User: What does the starting design look like, and how does it sit on its target, a Cro/C1-type helix-turn-helix domain-containing protein?

Target: MFAQNIKKLRKQYGYTQTQMAEKLGVAKTTYASYEQDRRTPDTNIQNKIADLFETSLDALHGREKLNEVEVESLFFNHIEGLNELPKEEQDRIIQNLLEQGAFLVERSKRNNI

Starting minibinder: SEFKAAGRSFRAALEVIRNGTEAEREAFLRQLEEKVAELKRNGASRSIIRVYEFILLIYKFLLEEKRAQQQ

Backbone model:
């Protein structure tokens, strides 16, 4: 959710809503409506917010992508040499792999509406 | 050896997402689903079934992301 994310980032940076409005060139009431999810800023304002918080539009909208390099590394680190281990250790390692994969997918989905 | 075959399947899955056509991606999805079903029918070890379930989980999500980018 965009409104929730910009409110969180504003507080993390220590800015007031008035300071945000000044930085964005909008009225304070207009900025407050963004955080209340009553109004969506246009693309120009959204880009300014992303630049201000040193992030991306995708992150602001909660559209985090699954990191393919991380997932590939996770999988092959767990799978390499697995055949040479006792069955009990194989089962434990594979259970950990499945749990970590499910967590990564769930994290990516939780930031979408 | 089973785990090596699963590793090749995962590499193929990532390649198909990166470089495949939509038809190839759909065909690969069906192949993964059939592989999991086949392993279950044939009483394969829980370990190898769960490895393919991981591959299927990741592939489905990457496929959804790829389709969203194109629509």

Advisor: The 71-residue binder uses its first and third helices. From helix 1, Phe3 and Phe10 meet hydrophobic target residues, while Arg18 forms salt bridges with the target's Glu68 and Glu72. Helix 3 runs along the target from Lys87 and Asp91 at one end to a loop holding Lys65 and Leu66 at the other. All structures and binding effects here come from computation, not experiment.

User: Each mutant builds on the best design so far, the incumbent. Would dropping I17V from the panel mean missing a better binder?

Advisor: No, drop it; predicted binding declines. Ile17 in helix 1 only grazes the target's Glu68, yet valine leaves the complex without a reliable pose. So faint a contact doesn't explain the loss.

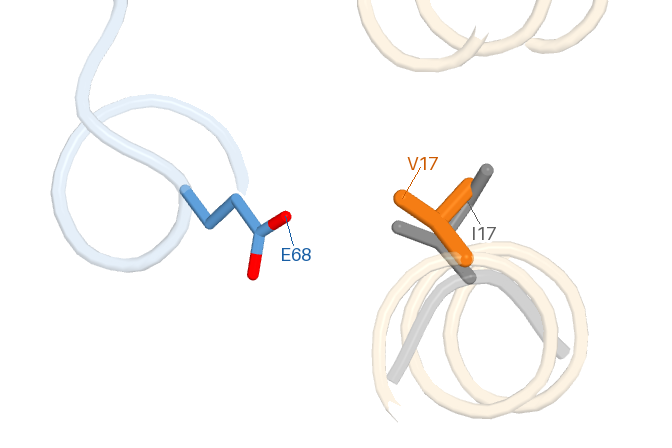
I17V beside Glu68, with the old side chain gray, the new one orange and target residues blue. The close-ups each come from a single predicted structure, whose polar contacts are dashed; the text follows the consensus of the predictions, so the two can differ.

User: Does I58N bind more tightly than the incumbent?

Advisor: No, less tightly, by prediction. Ile58 in helix 3 rests against the target's Leu66 and Val71. The mutant has no dependable placement, probably because a polar amide suits those greasy neighbors poorly.

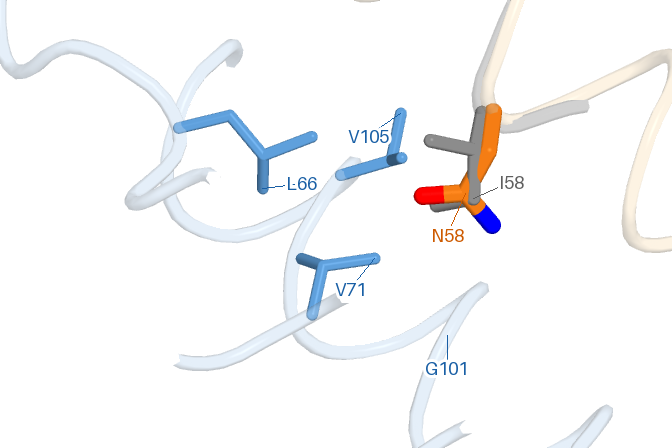
I58N laid onto the earlier pose, near target Leu66 and Val71.

User: Is E65Q likely to harm binding?

Advisor: No, it is predicted to help, and becomes the incumbent. Glu65 in helix 3 touches the target's Lys65 and hydrogen-bonds to its Leu66 backbone. Glutamine keeps that bond and leans on Leu66 instead of Lys65. A neutral amide may be easier to tuck against this loop than a charge.

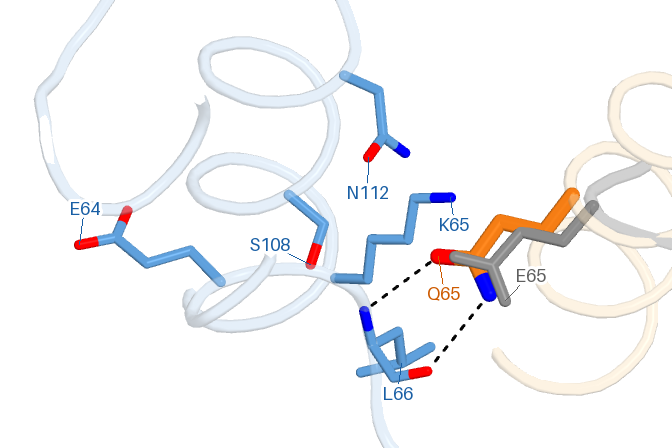
E65Q with target Glu64, Lys65 and Leu66.

User: Should G7W be considered a downgrade?

Advisor: Yes, a predicted downgrade. Gly7 in helix 1 just brushes the target's Phe75 and Phe76. Tryptophan presses against both and Glu72, but the binder's Arg11 loses its contact with Phe76, suggesting crowding.

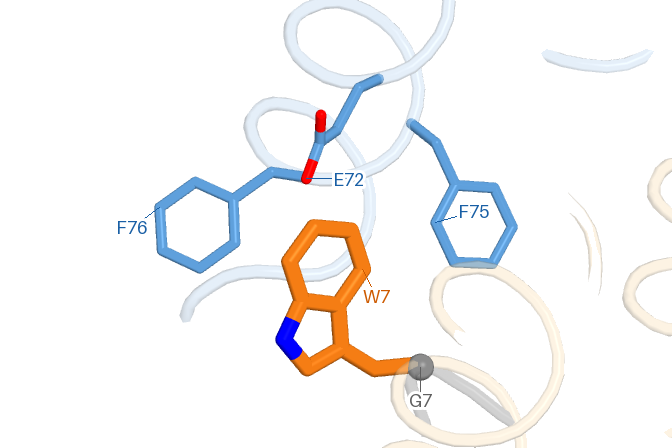
G7W with target Glu72, Phe75 and Phe76.

User: Rate R18N as positive, negative or null for affinity.

Advisor: Strongly negative, as modelled. Arg18 pairs with the target's Glu68 and Glu72, whereas the mutant finds no trustworthy pose. Asparagine presumably lacks both the reach and the charge for this acidic patch.

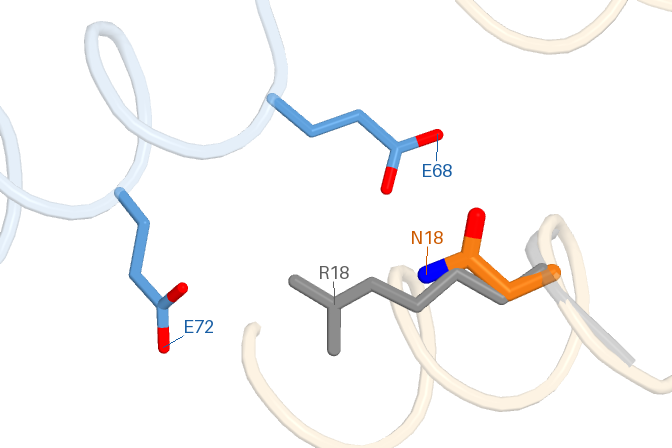
R18N laid onto the earlier pose, near target Glu68 and Glu72.

User: I'm tempted to drop R50I. Would I miss a better binder?

Advisor: No, predicted binding falls sharply. Arg50 in helix 3 hydrogen-bonds to the target's Gln95 and lies against Leu98. Isoleucine yields no convincing complex; its branching close to the backbone may fit badly here.

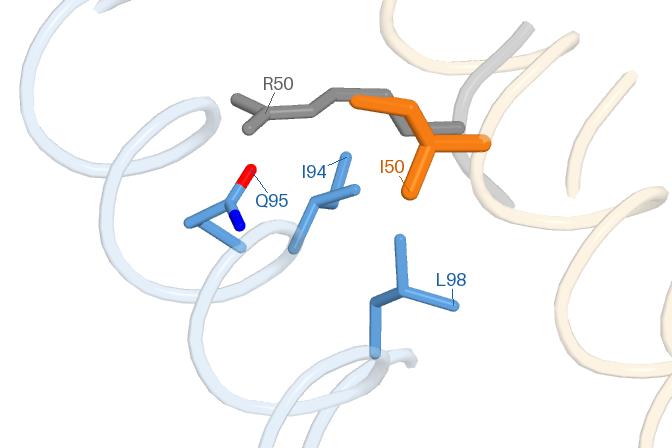
R50I with target Ile94, Gln95 and Leu98.

User: Does L14D bind more tightly than the incumbent?

Advisor: No, it is expected to bind far less tightly. Leu14 in helix 1 sits against the target's Glu72. With aspartate the placement becomes uncertain, plausibly because a hydrophobic contact gives way to repulsion between acids.

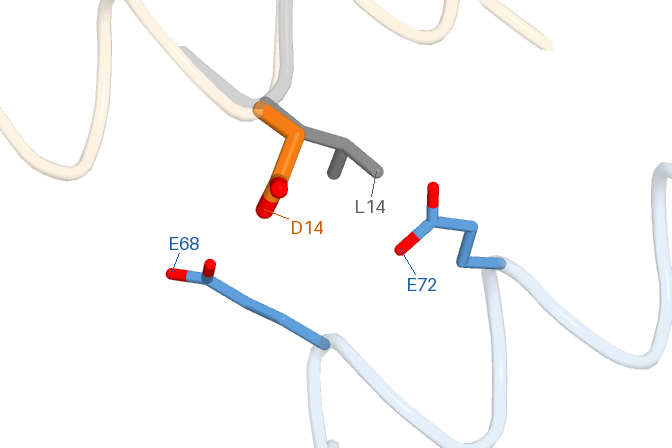
L14D laid onto the earlier pose, near target Glu68 and Glu72.

User: Is L14I likely to be harmful?

Advisor: Yes, likely harmful in the predictions. Isoleucine touches the target's Glu72 just as leucine does, so the contacts offer no explanation. Leucine's shape or greater helix preference may matter alongside hydrophobicity.

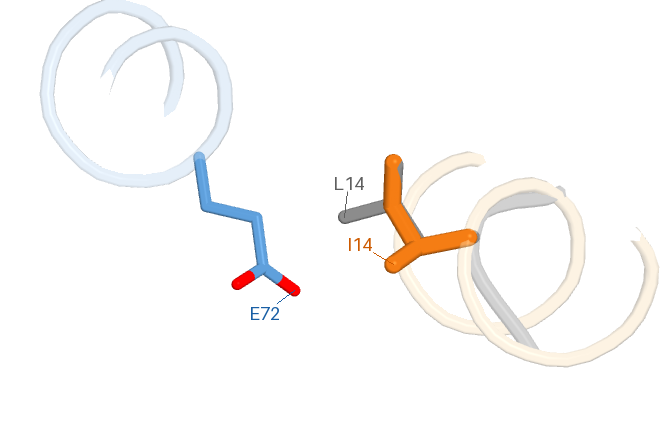
L14I beside target Glu72.

User: Is L57M a downgrade from the incumbent?

Advisor: No, a predicted upgrade, carried forward with E65Q. In helix 3, Leu57 contacts the target's Val105, while methionine lies over Gly101 and Ala102. Those small residues leave a shallow surface that a flexible, unbranched chain may follow better.

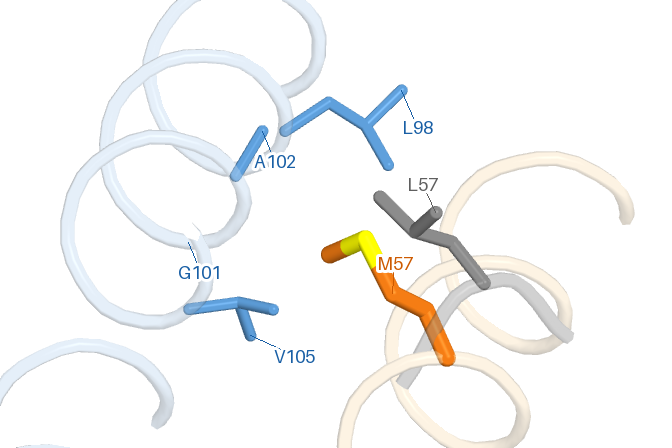
L57M with target Gly101, Ala102 and Val105.

User: How would you rate F61P for affinity?

Advisor: Positive, by prediction, so it joins the incumbent. Phe61 in helix 3 meets the target's Leu66, Val105, Ser108 and Lys109; proline keeps only Leu66 and Val105. The contacts don't explain the gain, and proline usually disrupts helices. Less bulk or a local bend might improve the fit.

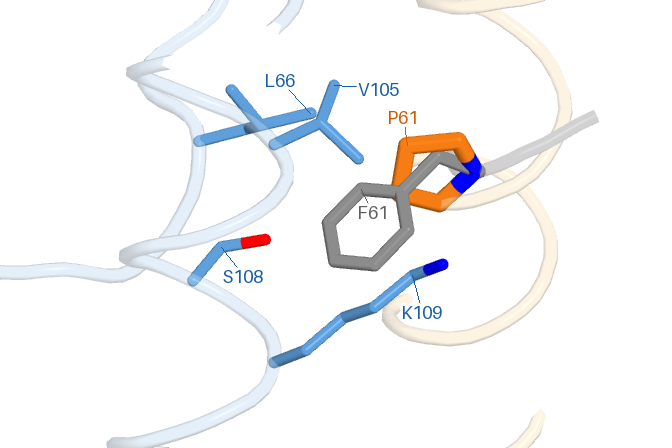
F61P with target Leu66, Val105, Ser108 and Lys109.

User: Would leaving out A6G cost me a better binder?

Advisor: No, computed binding drops steeply. Both alanine and glycine at this helix 1 position only skim the target's Phe75. The cause may instead lie within the binder, since glycine tends to loosen helices.

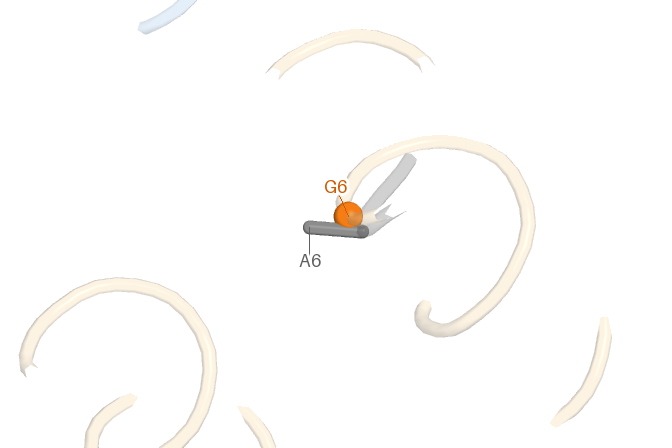
A6G, with no target residue close enough to be drawn.

User: Does F3L bind more tightly than the incumbent?

Advisor: No, about as tightly in the model, so Phe3 stays. It contacts the target's Leu82, Asn83, Gln90 and Ile94; leucine keeps Leu82 and Asn83 and adds Ile79. Elsewhere, the binder's Met57 gains target Leu98, while its Ser47 loses a hydrogen bond to Asp91. These shifts may cancel out.

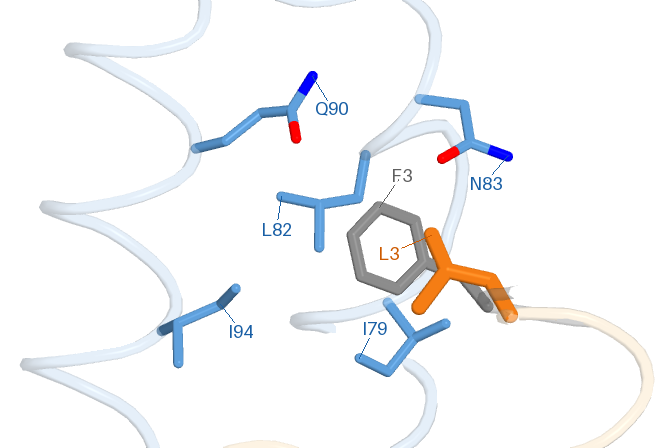
F3L with target Ile79, Leu82, Asn83, Gln90 and Ile94.

User: Is R50K likely to hurt binding?

Advisor: No, it is predicted neutral, and isn't adopted. Like arginine in the incumbent, lysine lies along the target's Ile94 and Leu98 and hydrogen-bonds to Gln95, though it packs less against Gln95. The binder's Phe54 also picks up target Gly101. One long, flexible chain apparently substitutes for another.

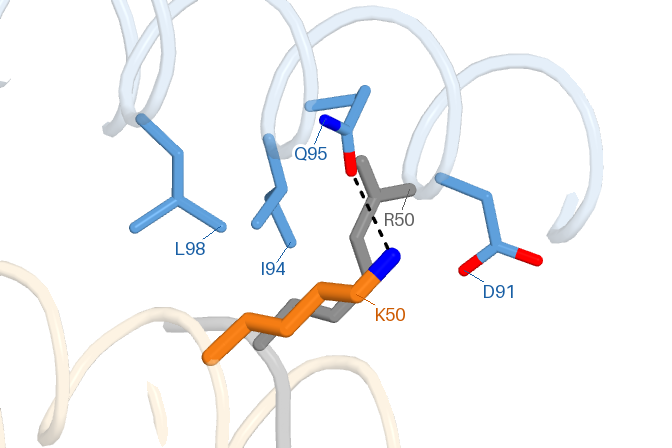
R50K with target Ile94, Gln95 and Leu98.

User: Should R50L count as a downgrade?

Advisor: No, essentially a lateral move in predicted binding, so Arg50 remains. Leucine loses the target's Gln95 but keeps Ile94 and Leu98. Charge and hydrogen bonding therefore look dispensable here, which points to shape as isoleucine's problem.

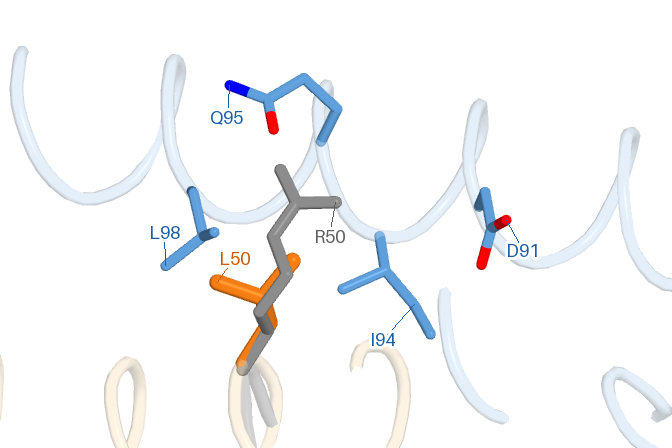
R50L with target Ile94, Gln95 and Leu98.

User: Is M57H positive, negative or null for affinity?

Advisor: Negative, according to the prediction. Histidine abandons methionine's contacts with the target's Gly101 and Ala102 and touches Val105, as leucine did. A rigid, polar ring probably follows that shallow patch less well.

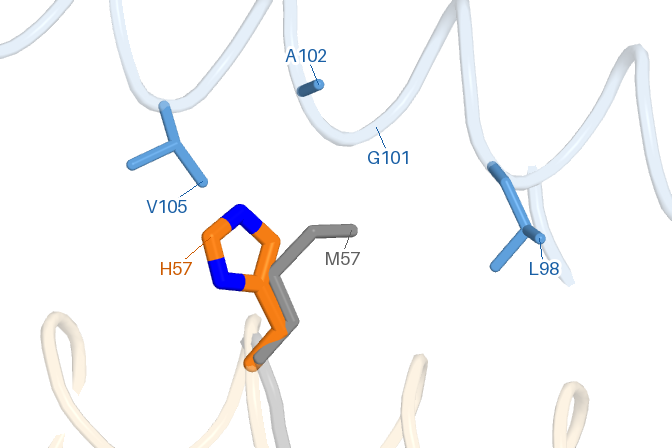
M57H with target Gly101, Ala102 and Val105.

User: If I drop V51L, do I miss a better binder?

Advisor: No, it is predicted to bind about the same, and Val51 stays. This helix 3 valine meets the target's Phe75 and Ile94. Leucine adds Ile79, but the binder's Phe3 loses Ile94, so the extra bulk seems merely to redistribute packing.

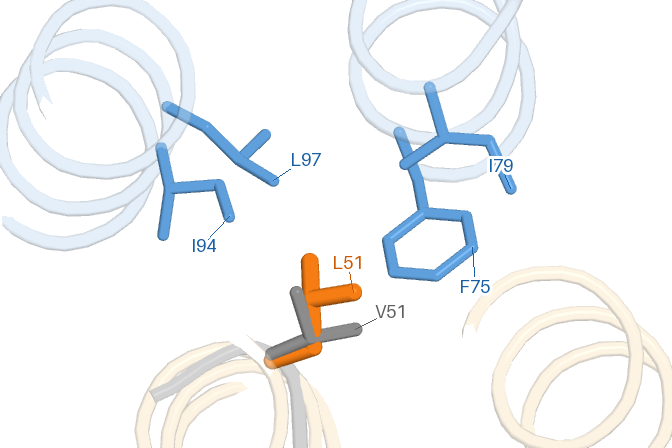
V51L with target Phe75, Ile79 and Ile94.

User: Does F3M bind more tightly than the incumbent?

Advisor: No, about equally tightly as computed, so it isn't kept. Methionine holds the target's Leu82 and gains Ile79, giving up Asn83, Gln90 and Ile94, while the binder's Met57 reaches Leu98. As with leucine, a sizable hydrophobic chain appears sufficient.

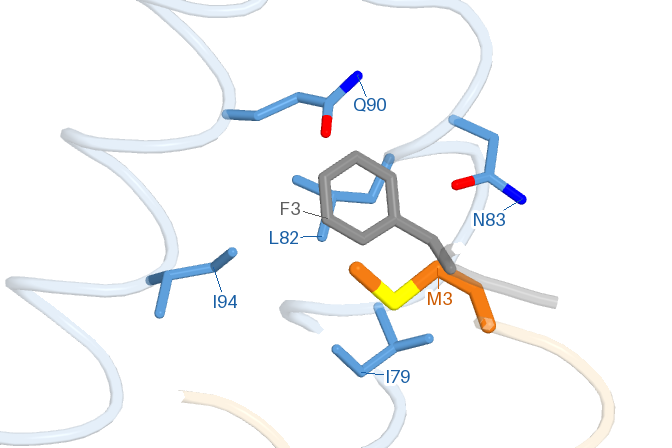
F3M with target Ile79, Leu82, Asn83, Gln90 and Ile94.

User: Is A6F likely to be harmful?

Advisor: Yes, it is predicted to be very harmful. Alanine hardly reaches the target's Phe75, whereas phenylalanine presses on Phe75 and Ile79. The added contacts don't account for a loss, though the ring may strain the fit. Given the glycine result, this position seems to want something small and helix-friendly.

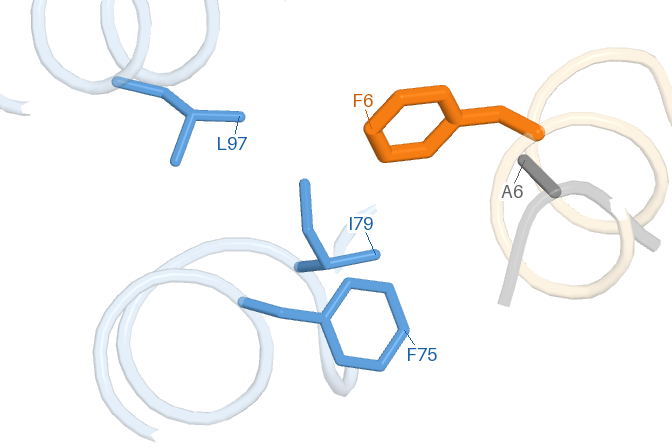
A6F with target Phe75, Ile79 and Leu97.

User: Is F54D a downgrade from the incumbent?

Advisor: Yes, a large predicted downgrade. Phe54 in helix 3 nestles among the target's Leu74, Phe75, Leu97 and Leu98. Aspartate gives no credible pose, probably because it strips away that packing and puts a charge in a hydrophobic hollow.

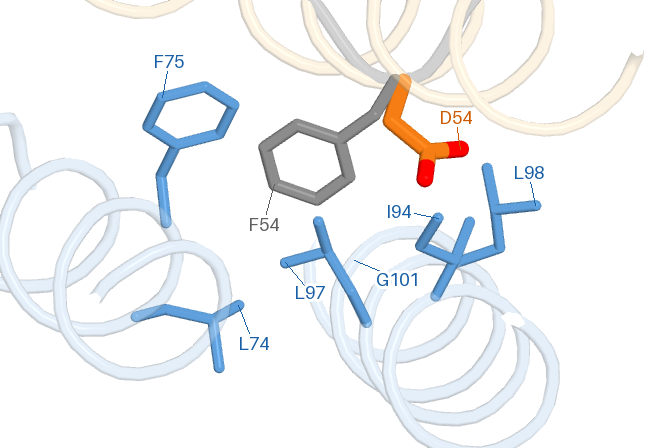
F54D laid onto the earlier pose, near target Leu74, Phe75, Leu97 and Leu98.

User: Which design comes out best overall?

Advisor: The one carrying E65Q+L57M+F61P. It is predicted to bind far better than the start, with a confidently modelled interface, though whether it really binds is unknown.

Final sequence: SEFKAAGRSFRAALEVIRNGTEAEREAFLRQLEEKVAELKRNGASRSIIRVYEFILMIYKPLLEQKRAQQQ

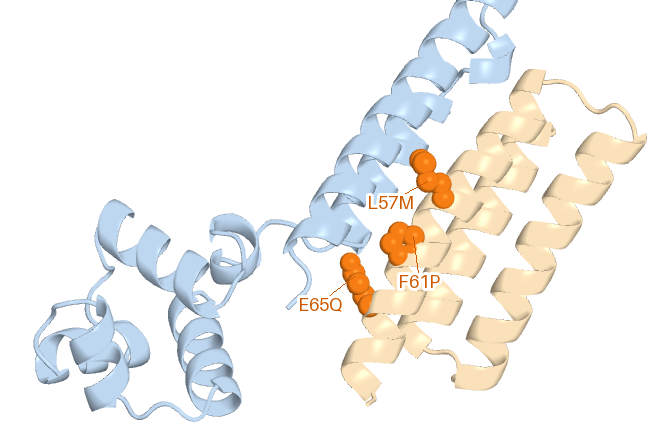
The final complex, with the target pale blue, the binder pale orange and side chains that differ from the start as orange spheres.

User: So what does this target want from a binder?

Advisor: The predictions favor a hydrophobic center with specific polar contacts at the edges. The binder's Phe54 fills the hollow by the target's Phe75 and Leu97, Ile58 covers Val71, and Leu14 and Arg18 meet the acidic patch at Glu68 and Glu72. The binder's Phe10 and Ser47 also contribute contacts, but no mutant tests them.

Along helix 3, the predictions prefer flexible methionine at 57 and neutral glutamine at 65. They also prefer proline to phenylalanine at 61, an unexplained result that shouldn't be generalized. There is latitude elsewhere in the binder: phenylalanine, leucine or methionine at 3, arginine, lysine or leucine at 50, and valine or leucine at 51.

They disfavor polar or charged replacements at binder positions 14, 54, 57 and 58, isoleucine at 14 or 50, and shortening Ile17 or Arg18. They also favor leaving Ala6 and Gly7 as they are, since large rings there add contacts yet weaken predicted binding.